User: The target is a Fic-like C-terminal domain-containing protein from Tissierellales, possibly just one domain of it, and the binder is a nanobody.

Target sequence: MIAKSSEHDGEHDGEHDEIQDITAKLLKFCKEPKTRVEIQEFLEIKSRSYLSQKILRPLIKGELLKLTIPDKPTSKNQKYYSNR

Starting nanobody: QVQLQESGGGLVQAGGSLRLSCAASGRTSSIYYMGWFRKAPGKEREFVAAISRNGGNQYYADSVKGRFAFSRDNAKNTVYLQMNSLKPEDTAVYYCVAIGVSSSSSSGFTLVVYWGQGTQVTVSS

In silico complex, binder last:
């Protein structure tokens, strides 16, 4: 069995996480601002904590992803957009 | 832990071509994503192109599709951006970017973003 993990497998990644594909998909998806919930649904990631701490925060620190309300990081109106 | 060194920028006339290179050194096996961004005066940095580790997924900004081609030489840990049919609006500082994973965390992984210093591309009319 040589199926590469994850994401070309029937067009859904499920929970098998290929971090490189998730990053590319996320940055393209967030060309227009998106909420955390929209990102979770798009990436099929159920854990809010996993998404926030393992994916969103590093990309924001690295300046690949930005906040629409940067002075209120926990705002319920917060959206995320890529530097495109 | 990863260093990126861009090269290949310069001055070129509209319609011309340039090839940018970005050589990665250090813990390059941890890199999952490499890409190019550019910053023109008075504009925010914008996405140009990206490639996944295995080269199977390539992404381009709409403004460069069909003109720019991304490629990779894994033996040299180097990515290239072939820029054809250049236009004055392509004038910018071009930055190489890489995303890697730190393996030092016992709770999983941490993404780290690395940026190069930039190389100037100037396209004259």
């Amino acid at each position: 069995m040589i199926a590469k993990s994850s994401e070309h497998d029937g067009e859904h990644d499920g929970e098998h996480d290929e971090i490189q594909d998730i990053t590319a998909k996320l940055l393209k998806f967030c060309k227009e601002p998106k909420t955390r919930v929209e990102i979770q649904e798009f990436l099929e990631i159920k854990s809010r904590s996993y998404l926030s701490q393992k994916i969103l925060r590093p990309l924001i620190k690295g300046e690949l992803l930005k906040l629409t309300i940067p002075d209120k990081p926990t705002s319920k109106n917060q959206k995320y957009y890529s530097n495109r | 832990q990863v260093q990126l060194q861009e090269s290949g920028g310069g001055l070129v006339q509209a319609g011309g071509s340039l090839r940018l290179s970005c050589a990665a050194s250090g813990r390059t096996s941890s890199i999952y994503y490499m890409g190019w961004f550019r910053k023109a005066p008075g504009k925010e940095r914008e996405f140009v192109a990206a490639i996944s580790r295995n080269g199977g997924n390539q992404y381009y900004a709409d403004s460069v599709k069909g003109r720019f081609a991304f490629s990779r030489d894994n033996a040299k840990n180097t990515v290239y951006l072939q820029m054809n049919s250049l236009k004055p609006e392509d004038t910018a500082v071009y930055y190489c970017v890489a995303i890697g994973v730190s393996s030092s965390s016992s709770s999983g992984f941490t993404l780290v973003v690395y940026w190069g210093q930039g190389t100037q591309v100037t396209v004259s009319s």

Where is the site?

Advisor: It is mostly helical, taking in target Ile19, Gln20, Ala24, Lys54 and Pro58, with Glu63 and Leu64 in a loop. The nanobody meets it with all three CDR loops and part of its framework. Numbering is sequential along each chain and follows no antibody scheme. All structures and binding changes here are computed, not measured.

User: Tell me what arginine in place of Tyr33 and aspartate in place of Ser107 do to the nanobody's affinity.

Advisor: They leave predicted affinity about unchanged. In CDR1, Tyr33 rests against target Ala24 and Leu27, which arginine only grazes. In CDR3, Ser107 has no lasting contact, and aspartate just brushes target Lys54. The starting nanobody remains the working design, the base for further edits.

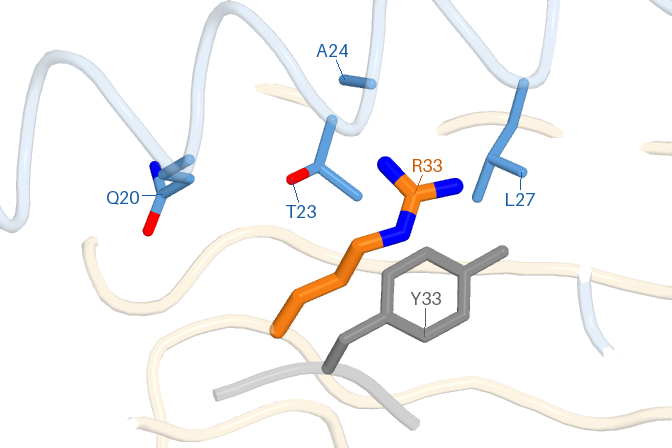
Arginine (orange) in place of Tyr33 (gray), with target Gln20, Thr23, Ala24 and Leu27 in blue. Only one of the repeated predictions is pictured each time, with dashes for its possible hydrogen bonds; only those that persist from model to model count as bonds in the text.

User: Tell me if glutamine in place of Tyr59, leucine in place of Phe109 and isoleucine in place of Val113 compromise binding.

Advisor: No, predicted binding is about the same, and the working design stays. The pose shifts, and CDR2 position 59 loses target Ala24. Leu109 keeps target Ile19 but trades Tyr50 and a backbone hydrogen bond to Lys54 for Glu15 and His16. Ile113, like valine, meets target Gly62 and Leu64. Losses and gains may cancel.

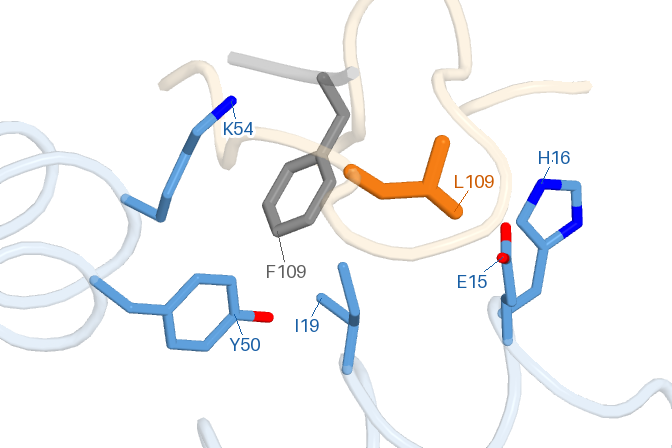
Leucine in place of Phe109, with target Glu15, His16, Ile19, Tyr50 and Lys54.

User: Should aspartate in place of Leu111 be avoided?

Advisor: Yes, predicted binding drops sharply. Leu111 in CDR3 lies against target Ile19 and Pro58, whereas the variant has no reliable pose. Burying a charge against these nonpolar residues probably costs too much.

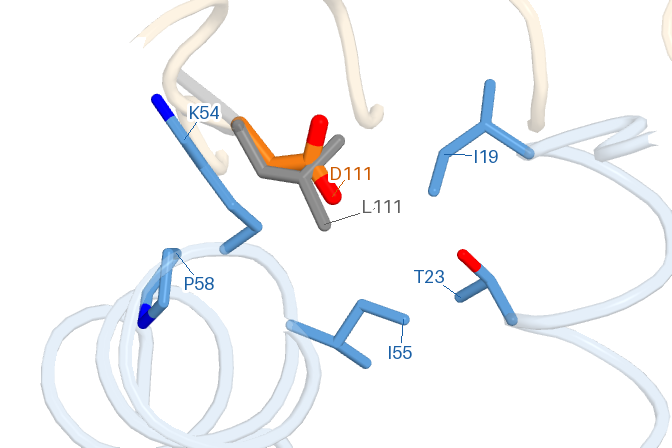
Aspartate in place of Leu111, overlaid on the earlier pose, with target Ile19, Ile55 and Pro58.

User: What do lysine in place of Tyr59 and tryptophan in place of both Val97 and Ile99 do to affinity?

Advisor: They lower it greatly in the prediction. In CDR3, Ile99 sits against target Leu64 and Val97 grazes it. The variant cannot be placed with confidence. Two large rings may crowd this spot, though no edit is isolated.

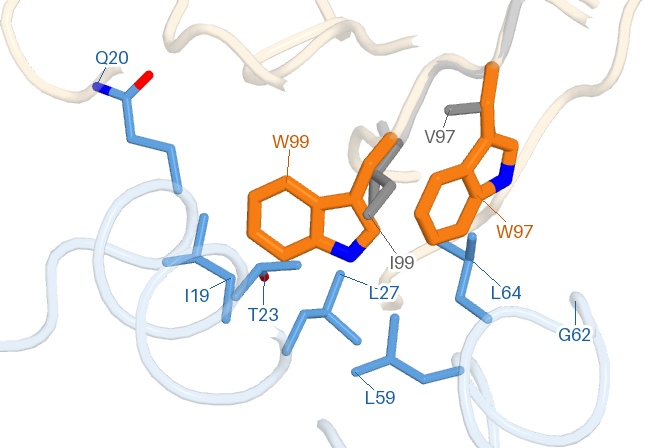
Tryptophan in place of Val97 and Ile99, overlaid on the earlier pose, with target Thr23, Leu59 and Leu64.

User: Tell me if leucine in place of Val101 compromises binding.

Advisor: It doesn't; it strengthens predicted binding. Valine in CDR3 scarcely reaches target Ile19, while the longer leucine settles against both His16 and Ile19, plausibly covering more of the helix. Binder Ser107 also gains a backbone hydrogen bond to target Lys54, and Phe109 meets target Glu15. This becomes the working design.

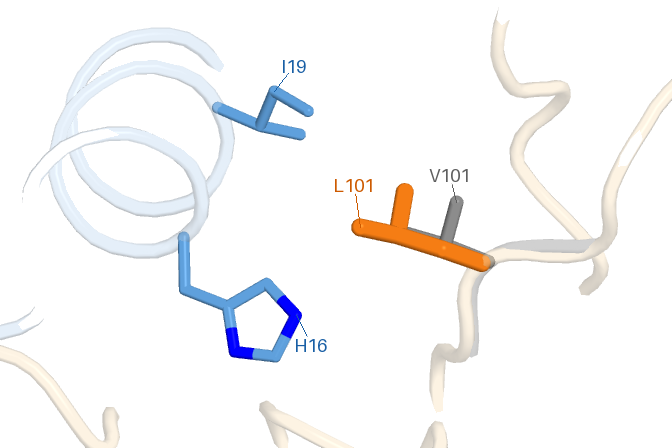
Leucine in place of Val101, the old binder overlaid on the new pose, with target His16 and Ile19.

User: Should a design with arginine in place of Tyr32, phenylalanine in place of Tyr33 and lysine in place of Gly56 be avoided?

Advisor: Yes, modelled binding drops. Tyr32 contacts target Ile19 and Gln20 and hydrogen-bonds to Thr23; in a shifted pose, arginine keeps only Gln20. Phe33 meets target Ala24 more fully than tyrosine does, and position 56 stays unengaged. The losses at 32 may contribute.

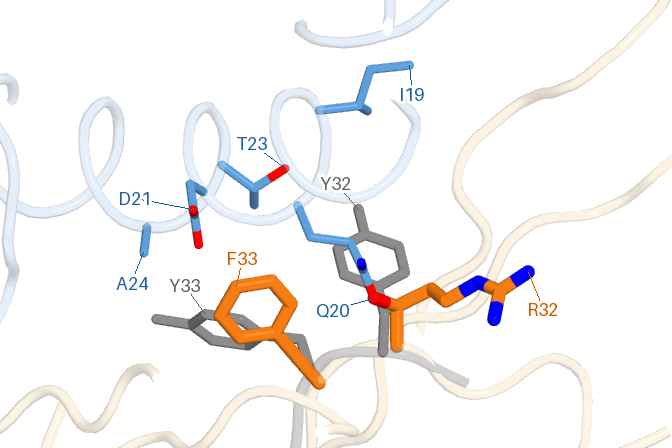
Arginine in place of Tyr32 and phenylalanine in place of Tyr33, with target Ile19, Gln20, Thr23 and Ala24.

User: Tell me what aspartate in place of Asn54, valine in place of Ile99 and isoleucine in place of Val113 do to affinity.

Advisor: They lower computed affinity. In the working design, Asn54 in CDR2 touches target Gln20, Ile99 touches target Leu64, and Val113 meets target Gly62 and Leu64. The variant's pose is uncertain, leaving the cause open.

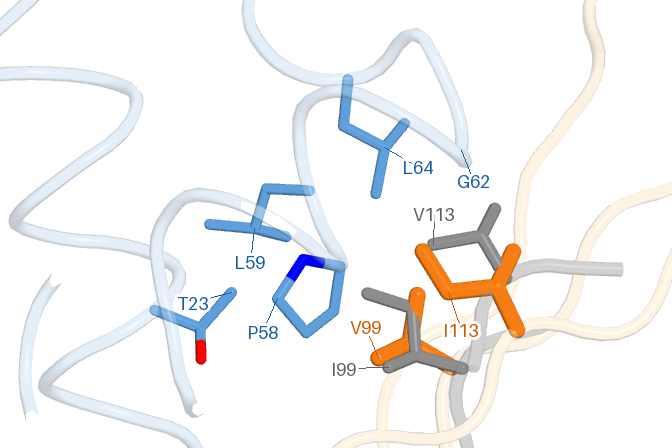
Valine in place of Ile99 and isoleucine in place of Val113, with target Leu59, Gly62 and Leu64.

User: Do asparagine in place of Phe109 and valine in place of Leu111 compromise binding?

Advisor: Yes, predicted binding is weaker. Phe109 leans on target Glu15, whereas asparagine only skims His16 and Lys54. Leu111 covers target Pro58 and Leu59, but valine reaches only Pro58. Although binder Val113 picks up target Leu59, the smaller side chains probably leave the patch less well filled.

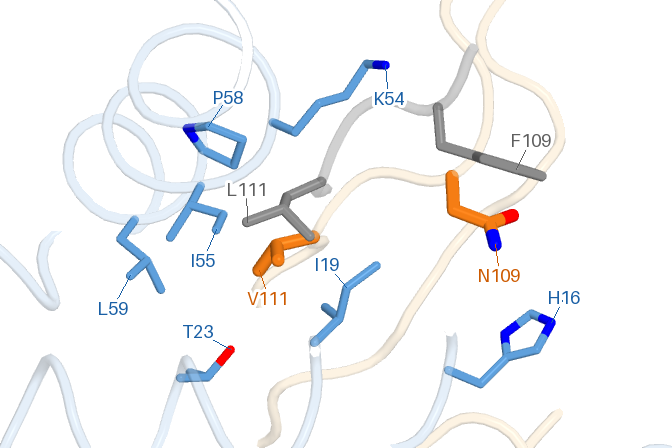
Asparagine in place of Phe109 and valine in place of Leu111, with target His16, Lys54, Pro58 and Leu59.

User: Should glutamate in place of Leu111, with isoleucine in place of Val113, be avoided?

Advisor: Yes, computed binding falls steeply. The original pair spans target Pro58, Leu59, Gly62 and Leu64, and the variant has no dependable pose. Glutamate is the likelier cause, since Ile113 also appears in a neutral design.

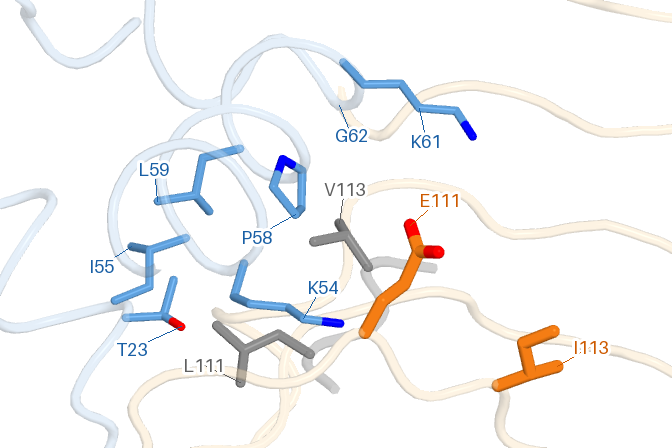
Glutamate in place of Leu111 and isoleucine in place of Val113, with target Pro58, Leu59 and Gly62.

User: Tell me what lysine in place of Leu111 does to affinity.

Advisor: It lowers predicted affinity severely. Leucine's fit against target Pro58 and Leu59 gives way to an uncertain pose. Both signs of charge fare badly, suggesting that this patch needs a hydrophobic partner.

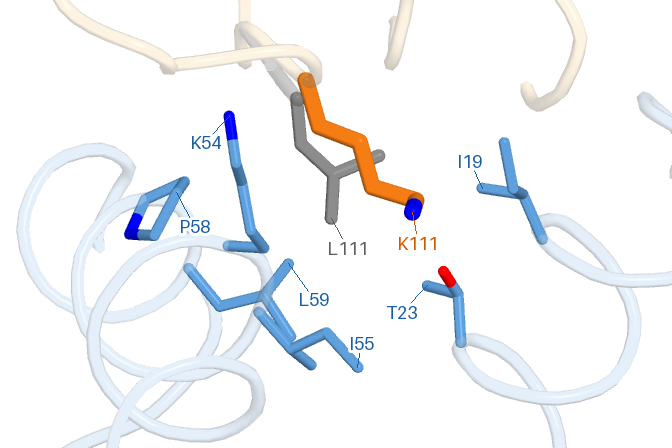
Lysine in place of Leu111, overlaid on the earlier pose, with target Ile19, Pro58 and Leu59.

User: Tell me if glutamate in place of Ser29, glycine in place of Tyr32 and phenylalanine in place of Ser103 compromise binding.

Advisor: They don't; modelled binding strengthens, and all three enter the working design. Glu29 newly brushes target His16, while position 103 has no stable contact either way. Gly32 gives up target Ile19 and Thr23 and only grazes Gln20. However, the pose shifts, and the backbones of binder Tyr33 and Ile99 gain hydrogen bonds to target Gln20. Removing the ring may let them approach.

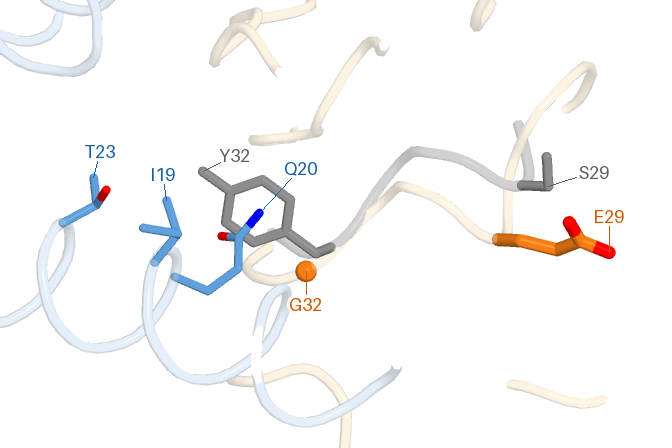
Glycine in place of Tyr32 and glutamate in place of Ser29, with target Ile19, Gln20 and Thr23.

User: Should phenylalanine in place of both Tyr33 and Leu101 be avoided?

Advisor: Yes, expected binding drops a long way. Position 33 keeps its backbone bond but moves its packing from target Gln20 and Ala24 to Ala24 and Leu27. Phe101 keeps target Ile19 and trades His16 for Gln20. Binder Phe47 loses target Arg84, and Leu111 loses target Ile19, perhaps because a ring at 101 fits poorly.

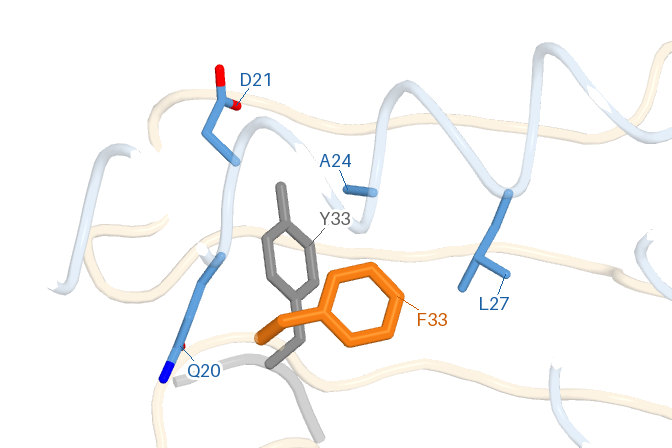
Phenylalanine in place of Tyr33, with target Gln20, Asp21, Ala24 and Leu27.

User: What do threonine in place of Tyr33, tryptophan in place of Ile99 and tyrosine in place of Thr110 do to affinity?

Advisor: They greatly lower predicted affinity. Both binder backbone bonds to target Gln20 disappear, though Thr33 bonds to that residue's backbone. Trp99 keeps target Leu64 and adds Thr23 and Leu27, while position 110 loses its faint touch on target Lys54. The pose shifts, rearranging framework contacts and breaking binder Ser107's bond to target Lys54. The new contacts apparently cannot compensate.

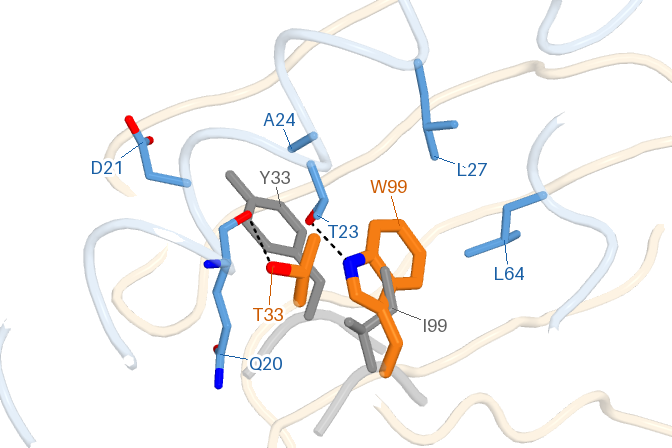
Tryptophan in place of Ile99 and threonine in place of Tyr33, with target Gln20, Thr23, Leu27 and Leu64.

User: Do valine in place of Leu101 and glutamate in place of Phe103 compromise binding?

Advisor: No, they strengthen it in the prediction, and the working design takes both. Val101 keeps target His16 and exchanges Ile19 for Gln20. Unlike the unengaged phenylalanine, Glu103 lies against target His12 and hydrogen-bonds to it, which may outweigh the like charge of nearby target Glu15.

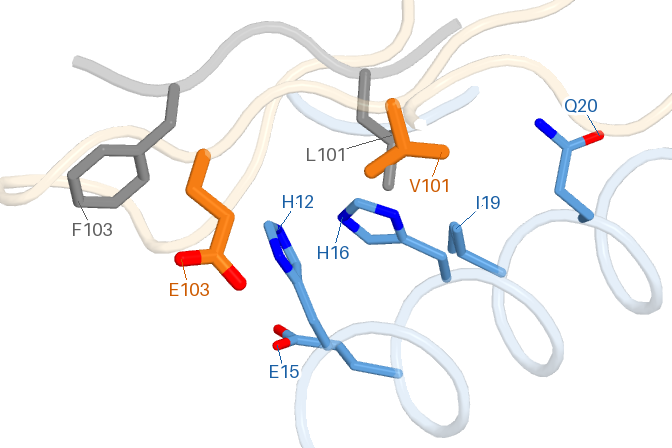
Valine in place of Leu101 and glutamate in place of Phe103, with target His12, Glu15, His16 and Gln20.

User: Should threonine in place of Val112 be avoided?

Advisor: No, it boosts predicted binding and is carried forward. Neither residue at this CDR3 position steadily touches the target. Binder Val101 gains a backbone hydrogen bond to target His16, while Leu111 loses target Ile19. The contacts do not clearly explain the gain.

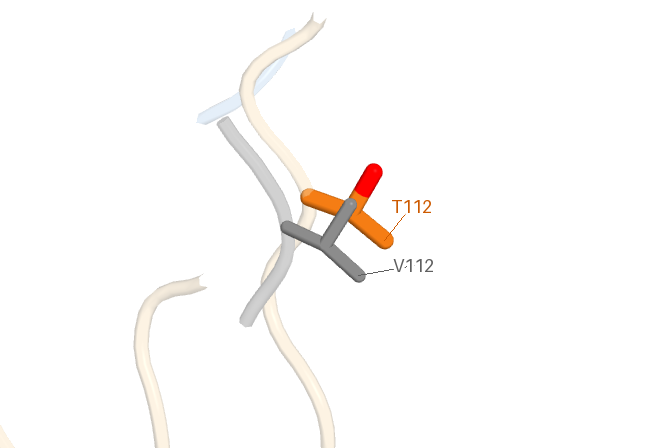
Threonine in place of Val112, with no target residue near enough to draw.

User: Tell me what asparagine in place of Gly108 does to affinity.

Advisor: It leaves computed affinity about the same, so the working design keeps glycine. Neither residue holds a target contact, although binder Val101 loses its packing against target His16.

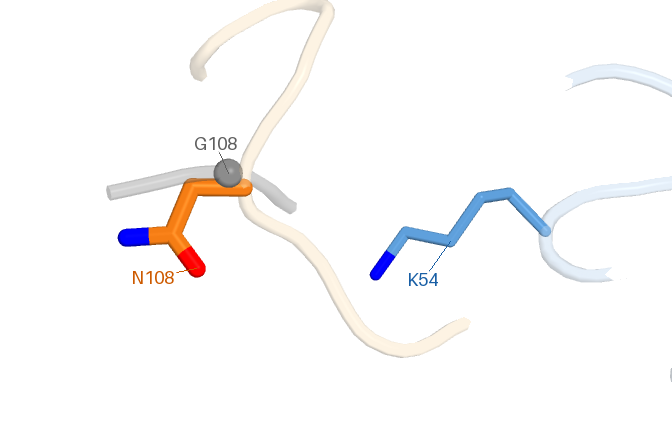
Asparagine in place of Gly108, with target Lys54.

User: Tell me if asparagine in place of Tyr33 and phenylalanine in place of Glu103 compromise binding.

Advisor: They don't; predicted binding strengthens, and both are kept. Glu103 by now only skims target His12 and His16, whereas phenylalanine lies across His12, Glu15, His16 and Ile19. Asn33 gives up target Ala24 but retains the backbone bond to Gln20. Binder Arg53 gains a salt bridge to target Asp13, plus packing and a hydrogen bond with His16, while Val101 loses its bond to target His16 and its contact with Gln20. The ring plausibly helps, but neither edit is isolated.

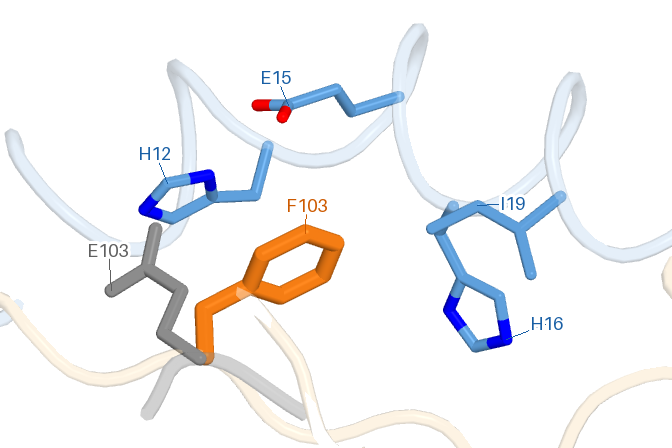
Phenylalanine in place of Glu103, with target His12, Glu15, His16 and Ile19.

User: Which design is best overall?

Advisor: This last one, predicted to bind far better than the start. It carries Glu29, Gly32, Asn33, Phe103 and Thr112, with position 101 back at valine.

Final sequence: QVQLQESGGGLVQAGGSLRLSCAASGRTESIGNMGWFRKAPGKEREFVAAISRNGGNQYYADSVKGRFAFSRDNAKNTVYLQMNSLKPEDTAVYYCVAIGVSFSSSSGFTLTVYWGQGTQVTVSS

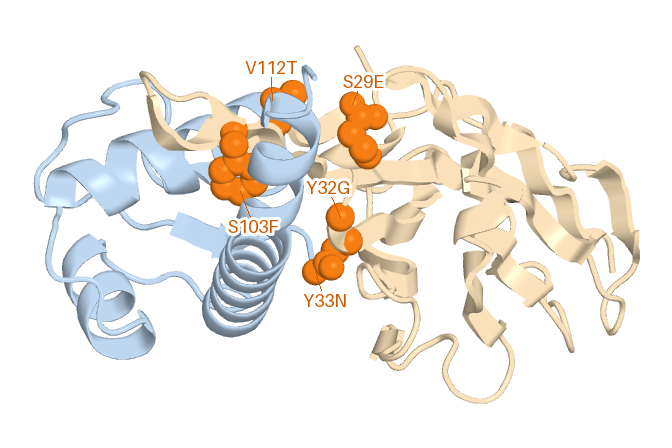
The final complex, with the target pale blue, the binder pale orange and side chains that differ from the start as orange spheres.

User: What does this target want from a binder?

Advisor: The predictions favor hydrophobic cover for target Pro58, Leu59 and Leu64, supplied by binder Leu111, Val113, Ile99 and Val97, with framework Phe37 and Trp115. Around target Ile19 they favor an aliphatic residue at 101 and accommodate rings at 103 and 109, although Phe103 engages only in some settings.

Polar contacts complete the modelled interface. The binder backbone at 33 and 99 bonds to target Gln20, possibly helped by glycine at 32, and at 107 and 109 to target Lys54. Binder Arg53 pairs with target Asp13 and Asp17, and framework Arg45 with target Glu63.

The predictions most clearly disfavor a charge of either sign at 111. Designs with tryptophan at 99 or phenylalanine at 101 also fare very poorly, though always alongside other edits.